A nanobody against the HicA toxin

A glutamine stands at the start of a strand on our target, just past a pair of glycines, with a helix on one side and a run of greasy and charged residues on the other. The target is HicA, the toxin of a toxin-antitoxin system from Pseudomonadota, and the binder is a nanobody. Every structure here is computed, and every gain or loss of binding is a prediction, never a measurement.

Here is the target: MKSRHRKTLEAIFRTPTSAAVVFSDIEALVIHLGGQVLEREGSRVRLVLGDVQWRCHRPPSGKEAKKYQVEEAREFLQRAGVEP

And here is the starting nanobody: EVQLVESGGGLVEAGGSLRLSCVASGLTASEYTLAWFRQVPGQEREFVSHISTDGDFTYYADSVKGRFTISRDNAKNAMYLQMNELKPDDTAVYYCAAFKPSRSSSTYPLDLYFWGQGTQVTVSS

In silico complex, binder last:
Amino acid sequence: MKSRHRKTLEAIFRTPTSAAVVFSDIEALVIHLGGQVLEREGSRVRLVLGDVQWRCHRPPSGKEAKKYQVEEAREFLQRAGVEP
Amino acid sequence: EVQLVESGGGLVEAGGSLRLSCVASGLTASEYTLAWFRQVPGQEREFVSHISTDGDFTYYADSVKGRFTISRDNAKNAMYLQMNELKPDDTAVYYCAAFKPSRSSSTYPLDLYFWGQGTQVTVSS
């Protein structure tokens, strides 16, 4: 795994939940793992990895994910069998 | 034109092993996530396993975890599924699938897949 994606993965799993994870870095991690980012109308996106899906709202370009989104991303990755 | 061709299916006794192969043409496999699905007549296709473009990450459905191993050889444009400790419940048509890990405006992830014709695996008790 490239060190950039390793850093993102580690950041998603830190406790207490980080407010500094950029949302597009979560999307890039999922693509690197072989998944898909399905863009819907408005800010809606669906991230898919294996048979696991996560539906969420993408923040404005370049912004950090909200803490609850980082927690949801963590749960999504755990269900897909991905660990730091 | 993209083609995925599965081979290695057949009849095997419970507890036995089979190795499935999938060879791709018309695409560069290293750009694609490769996956195995299976289908029993009258049911929806079931996810079995997928392997990332460089092989760094493999994922398995719970029903096959620990018994099946997915691998790829990008130099041969090929993917494999080693199936051990086969059970009658593993009887199905097995499909090779490929999709580009990317962003898309598609409604459904499976709409973006290329599919093989399938190979029958039958596990007798």
């Amino acid at each position: 795994m490239k060190s950039r994606h390793r850093k993102t993965l580690e950041a998603i799993f830190r406790t207490p939940t980080s407010a500094a994870v950029v949302f597009s870095d979560i999307e890039a991690l999922v693509i690197h793992l072989g998944g898909q980012v399905l863009e819907r109308e408005g800010s809606r996106v669906r991230l898919v990895l294996g048979d696991v899906q996560w539906r969420c709202h993408r923040p404005p370009s370049g912004k950090e994910a909200k803490k609850y989104q980082v927690e949801e991303a963590r749960e999504f990755l755990q269900r897909a069998g991905v660990e730091p | 034109e993209v083609q995925l061709v599965e081979s290695g299916g057949g009849l095997v006794e419970a507890g036995g092993s089979l190795r499935l192969s999938c060879v791709a043409s018309g695409l560069t496999a290293s750009e694609y996530t490769l996956a195995w699905f299976r289908q029993v007549p009258g049911q929806e296709r079931e996810f079995v396993s997928h392997i990332s473009t460089d092989g760094d990450f493999t994922y398995y459905a719970d029903s096959v975890k620990g018994r099946f191993t997915i691998s790829r050889d990008n130099a041969k444009n090929a993917m494999y599924l080693q199936m051990n400790e086969l059970k009658p419940d593993d009887t199905a048509v097995y499909y090779c699938a490929a999709f580009k890990p990317s962003r898309s405006s598609s409604t459904y992830p499976l709409d973006l897949y290329f599919w093989g014709q399938g190979t029958q695996v039958t596990v007798s008790s």

Numbering runs sequentially along each chain, not by an antibody scheme. The binder's CDR3 lies along the strand that begins with that glutamine, Q36, while CDR1 and CDR2 face the neighboring helices and loops. Each round swaps binder residues in the best design so far, the incumbent.

We begin with D56W in CDR2, where the aspartate hydrogen-bonds to the backbone of target M1. The calculation shows no real preference, and the starting design stays. Tryptophan lies against target M1, H32 and L33 and hydrogen-bonds to H32, so the added surface may simply offset the lost backbone bond.

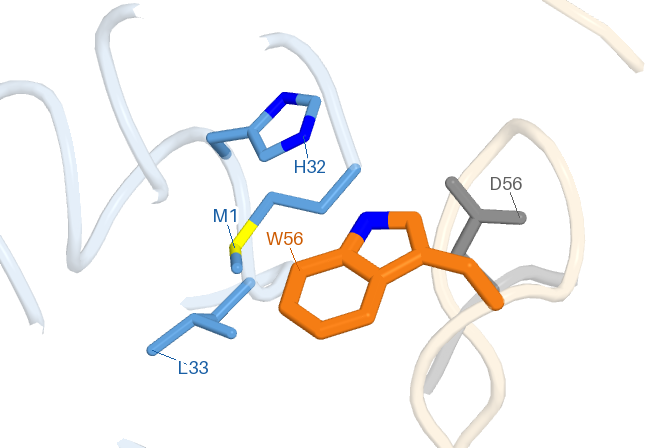
D56W beside target M1, H32 and L33, with the old side chain gray, the new one orange and target residues blue. Throughout, dashed lines are the polar contacts of just the one model drawn; a bond that most other predictions lack is treated as absent in the text.

Next come F99R, S102Y and R103S in CDR3. F99 rests on target Q36, S102 pairs backbone to backbone with V37, and R103 covers I31 and V37 while forming a salt bridge with E27. The set is strongly disfavored by the calculation and is dropped. No reliable pose emerges, so we cannot say which swap is responsible.

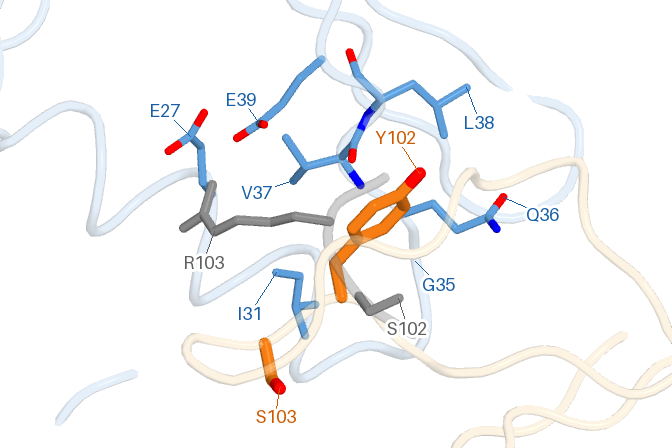
S102Y and R103S, laid onto the earlier pose, near target E27, I31 and G35 through E39.

Y59L changes a CDR2 tyrosine that leans on target A80. This swap is predicted to stabilize the complex and gives us a new incumbent. Leucine settles against target L49 and G81, and binder H50 now meets G34, although D56 loses its bond to M1. A compact, branched hydrocarbon probably fits this nonpolar patch better than a long phenolic ring.

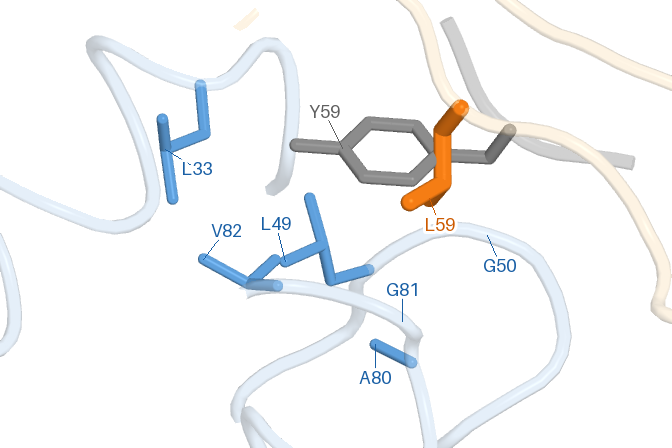
Y59L among target L33, L49, G50, A80, G81 and V82.

With L59 in place we try S104F, at a CDR3 serine whose backbone pairs with target V37 and E39. Predicted binding is essentially unchanged, so serine stays. Phenylalanine keeps the pairing and adds contact with target Q36 and L38, while binder R103 picks up a salt bridge to E39. The contacts do not explain why these additions bring no gain.

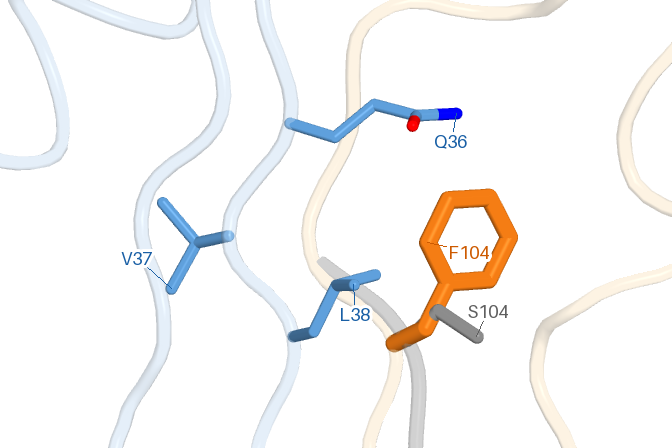
S104F beside target Q36, V37 and L38.

S104L replaces the same backbone-paired serine with leucine. Again the calculation is indifferent, and the incumbent holds. Leucine touches target L38, the pairing survives, and the backbone of binder K100 bonds to Q36. Position 104 seems to work through its main chain, which all these side chains leave available.

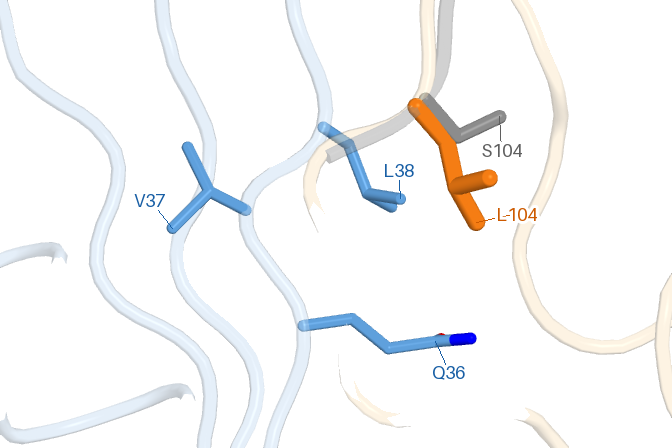
S104L beside target Q36, V37 and L38.

Further along CDR3 is T107S. The threonine touches target R40, and its backbone hydrogen-bonds to R46. The swap comes out neutral in the calculation and is not kept. Serine retains the backbone bond but gives up the R40 contact, suggesting that threonine's methyl group contributes little.

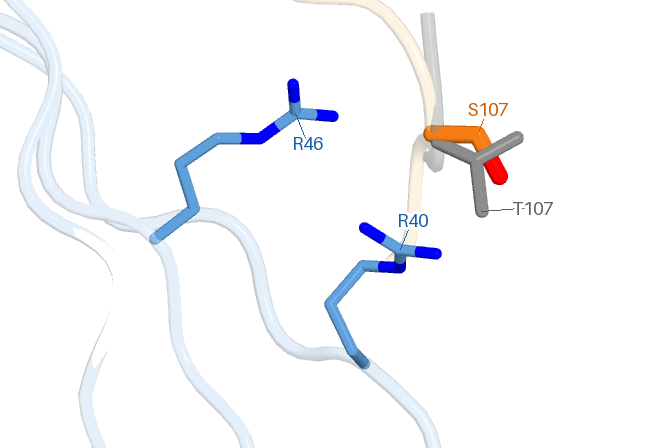
T107S with target R40 and R46.

The following round combines T33P, T53S, S106T and P109G. In CDR1, T33 sits against target G34 and hydrogen-bonds to its backbone. T53 has no steady partner, S106 grazes target L38, and P109 rests on it. Together they are predicted to destabilize the complex severely, and we discard them. There is no dependable pose to inspect. Proline lacks threonine's hydroxyl and glycine loosens a loop, but neither suspect is tested alone.

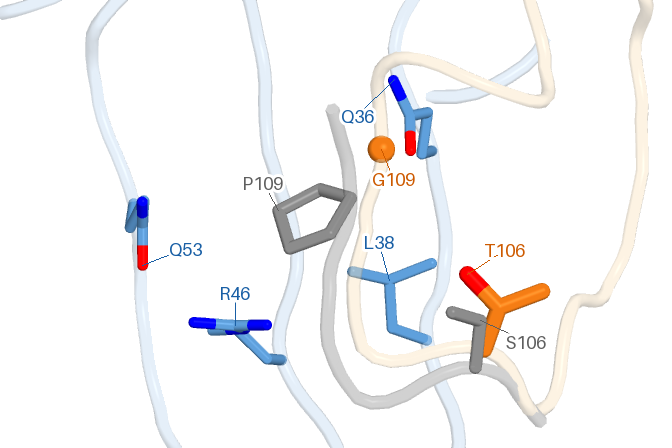
P109G and S106T near target Q36, L38, R46 and Q53.

Now take D56W, F99L, S104T and P109L. At this stage D56 only brushes target M1, F99 lies on Q36, S104 pairs with V37 and E39, and P109 touches L38. The calculation favors the combination, which becomes the incumbent. W56 covers target M1 and L33, both new leucines meet Q36, and T104 keeps the pairing. Binder S102 also gains hydrogen bonds to Q36, and L59 reaches A80. A snugger fit around Q36 is a plausible reason, though no single swap can claim the credit.

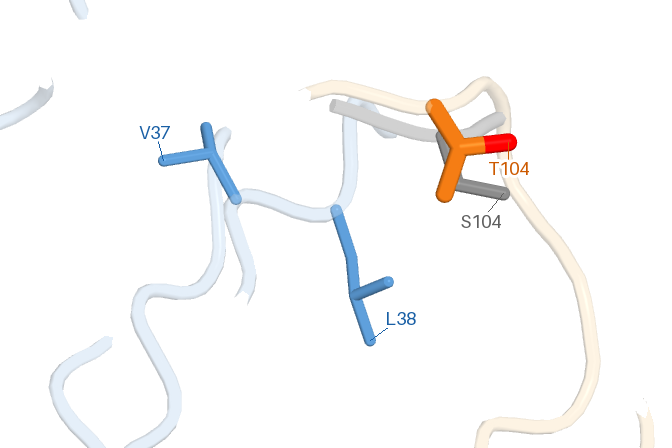
S104T beside target V37 and L38.

L99Q then alters one of those leucines resting on target Q36. The calculation disfavors it, and leucine remains. Glutamine still touches Q36 and even hydrogen-bonds to it, and the backbone of binder T107 bonds to R46. A polar group must shed water to enter an interface, and the new bond probably fails to repay that cost.

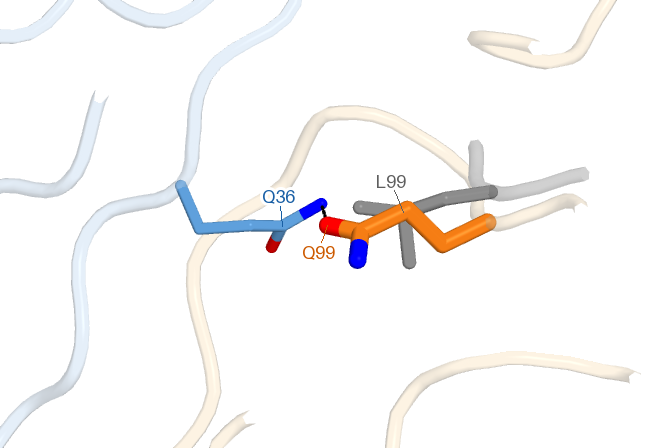
L99Q with target Q36.

Our next set is F57L, L99W, P101Y and R103Y. Binder F57 contacts target L33 and V82, L99 contacts Q36, P101 lies on I31 and G34, and R103 still bridges to E27. The predicted complex is less stable, so the set is left behind. L57 and W99 keep the same partners, Y101 touches I31 and Q36 and bonds to the V37 backbone, and Y103 finds no steady contact. CDR2 gains contacts with target H32 and L33, but T33 loses its bond to G34 and S102 its bonds to Q36. The added rings may push the loops out of place.

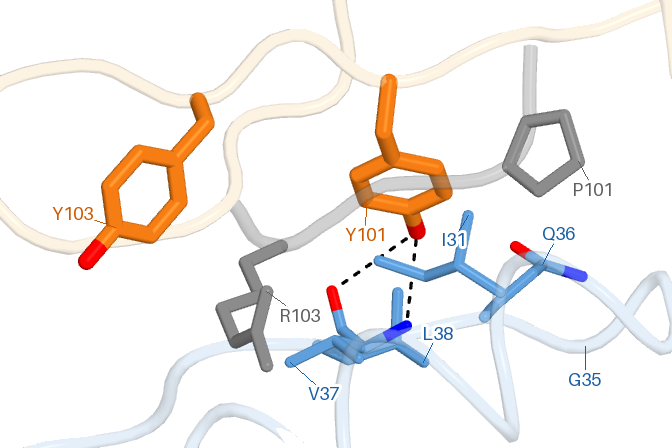
R103Y and P101Y, with the old binder laid onto the new pose, near target I31 and G35 through L38.

R103D reverses the charge of the arginine that bridges to target E27, covers I31 and V37, and sits near the positive R58. The prediction hardly moves, and arginine stays. Aspartate has no steady partner, while the backbones of binder S106 and T107 bond to target R46 and a few other contacts fade. Perhaps repulsion from R58 cancels much of what the salt bridge offers.

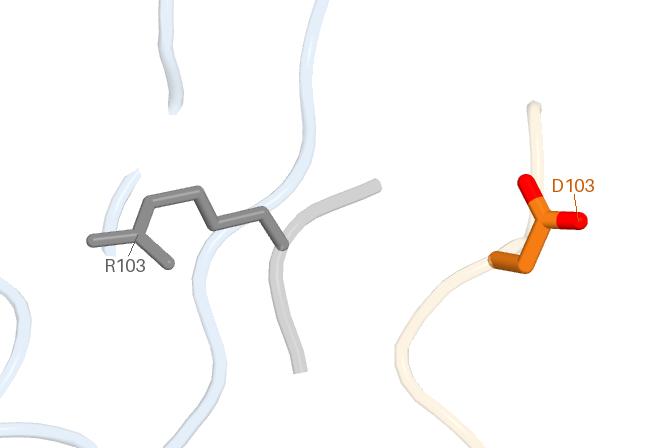
R103D, with the old binder laid onto the new pose and no target residue close enough to draw.

Back in CDR2, S52N replaces a serine that only skims target H32 and L33. This one is favored by the calculation and is carried forward. Asparagine hydrogen-bonds to the H32 backbone and rests against L33. Its longer reach likely lets it satisfy a backbone group at the end of the helix, where such groups often lack partners.

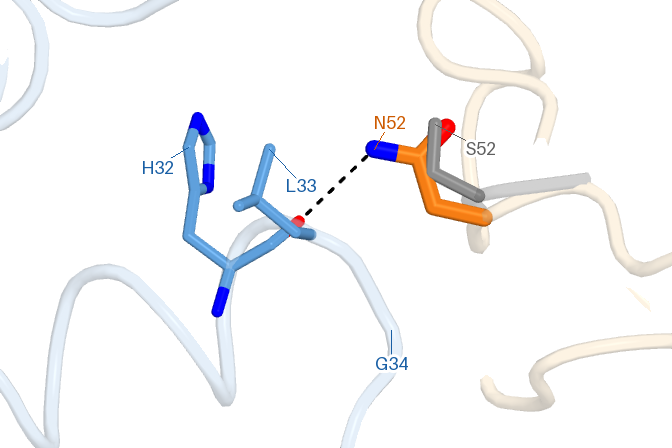
S52N beside target H32, L33 and G34.

T33K changes the CDR1 threonine that touches target G34 and bonds to its backbone. The calculation predicts a large destabilization, and we keep threonine. No trustworthy pose is found. A glycine lets the binder approach closely, so there may be room only for a short side chain, and threonine also supplies a well-placed hydroxyl.

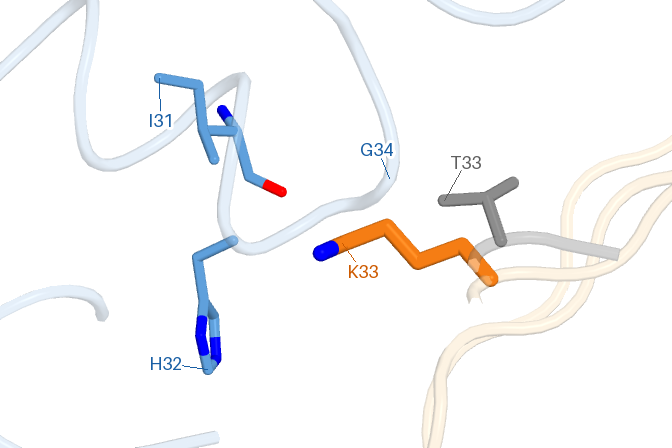
T33K near target I31, H32 and G34.

Then we combine W56D, S102Y and R103D. W56 covers target M1, H32 and L33, S102 bonds to Q36 and V37, and R103 holds E27, I31 and V37. Predicted stability rises, and this design takes over as incumbent. The pose shifts, with D103 now touching target L38, bonding to the E39 backbone and forming a salt bridge with R40. The backbones of binder K100 and Y102 bond to Q36, that of S106 bonds to R40, and D56 regains M1. Binder L109 reaches D51, while N52, L59 and P101 each give up some packing. Since R103D alone was neutral earlier, the aspartate probably needs its new surroundings to find R40.

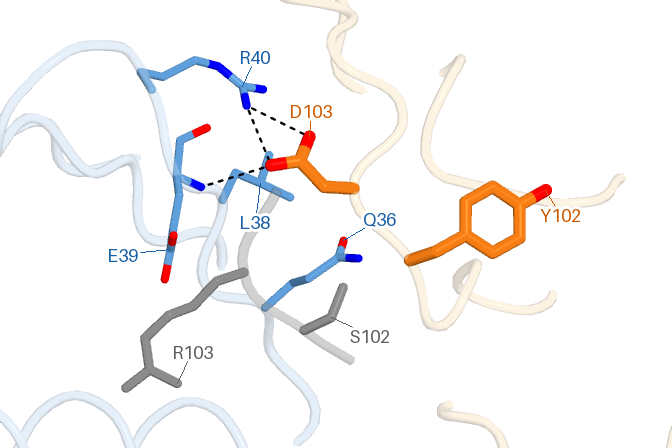
R103D and S102Y, with the old binder laid onto the new pose, near target Q36, L38, E39 and R40.

On that background come D54R, S105G, T107I and L112F. The first three positions make only glancing contact, with target H32, R40 and R46 respectively, while L112 nestles against L38 and V48. The calculation disfavors the set heavily, and the incumbent stands. Without a credible pose the cause stays open, though a ring at 112 could crowd a spot that leucine fits.

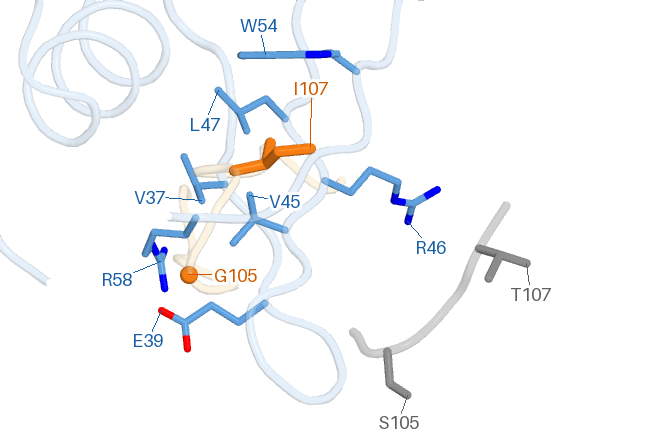
T107I and S105G, laid onto the earlier pose, near target V37, E39, V45, R46, L47, W54 and R58.

F57Y adds a hydroxyl to the CDR2 ring that lies on target M1, L33 and V82. No appreciable change is predicted, so phenylalanine stays. Tyrosine keeps M1 and L33 but loses V82, and binder K65 gains a salt bridge to E83. The shared ring seems to do the work.

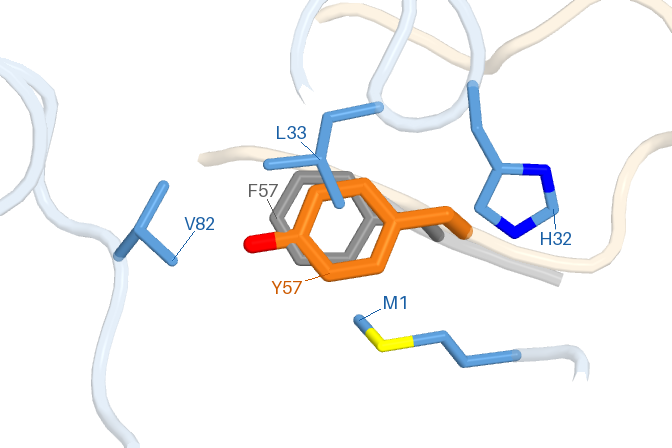
F57Y among target M1, H32, L33 and V82.

L59E puts an acid in place of the leucine resting on target L49. It is predicted to destabilize the complex greatly and is set aside. The model offers no convincing pose, but burying a charge would probably be costly on a patch that takes tyrosine and prefers leucine.

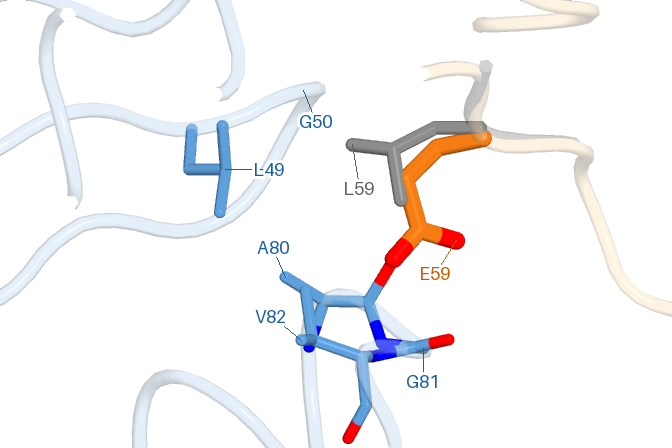
L59E, laid onto the earlier pose, near target L49, G50, A80, G81 and V82.

The best design overall is therefore the incumbent formed by W56D, S102Y and R103D. It differs from the start by S52N, Y59L, F99L, S102Y, R103D, S104T and P109L. Its interface is modelled with confidence, and the calculation favors it over the start by a wide margin.

Its sequence is: EVQLVESGGGLVEAGGSLRLSCVASGLTASEYTLAWFRQVPGQEREFVSHINTDGDFTLYADSVKGRFTISRDNAKNAMYLQMNELKPDDTAVYYCAALKPYDTSSTYLLDLYFWGQGTQVTVSS

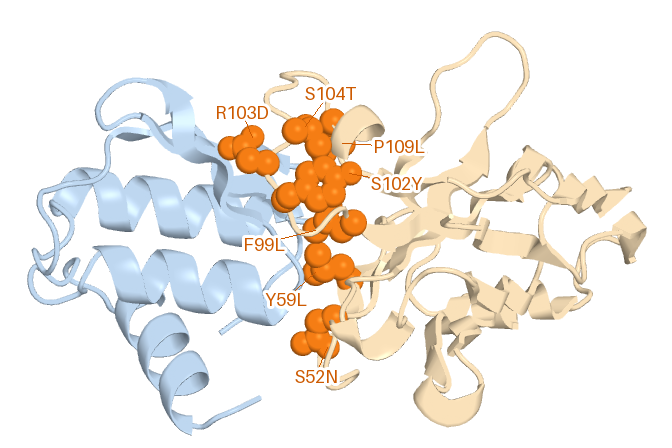
The final complex, target pale blue and binder pale orange, with side chains that differ from the start as orange spheres.

So what does this target want? The predictions favor short polar side chains where its backbone is exposed, with binder T33 at target G34 and N52 at H32. They favor leucine at 59 against target L49, and leucine over glutamine at 99 against Q36. The best model also sets a ring at 57 on target M1, L33 and V82, framework F47 on G50 and D51, and L112 on L38 and V48, though their individual worth is not isolated.

Along the strand, the favored CDR3 offers its backbone to target Q36 and R40, with D103 bridging to R40 in the shifted pose that comes with Y102 and D56. Extra bulk at 56 or 104 brings no predicted gain on its own. Above all, the predictions argue against a long, charged side chain at 33 or an acid at 59.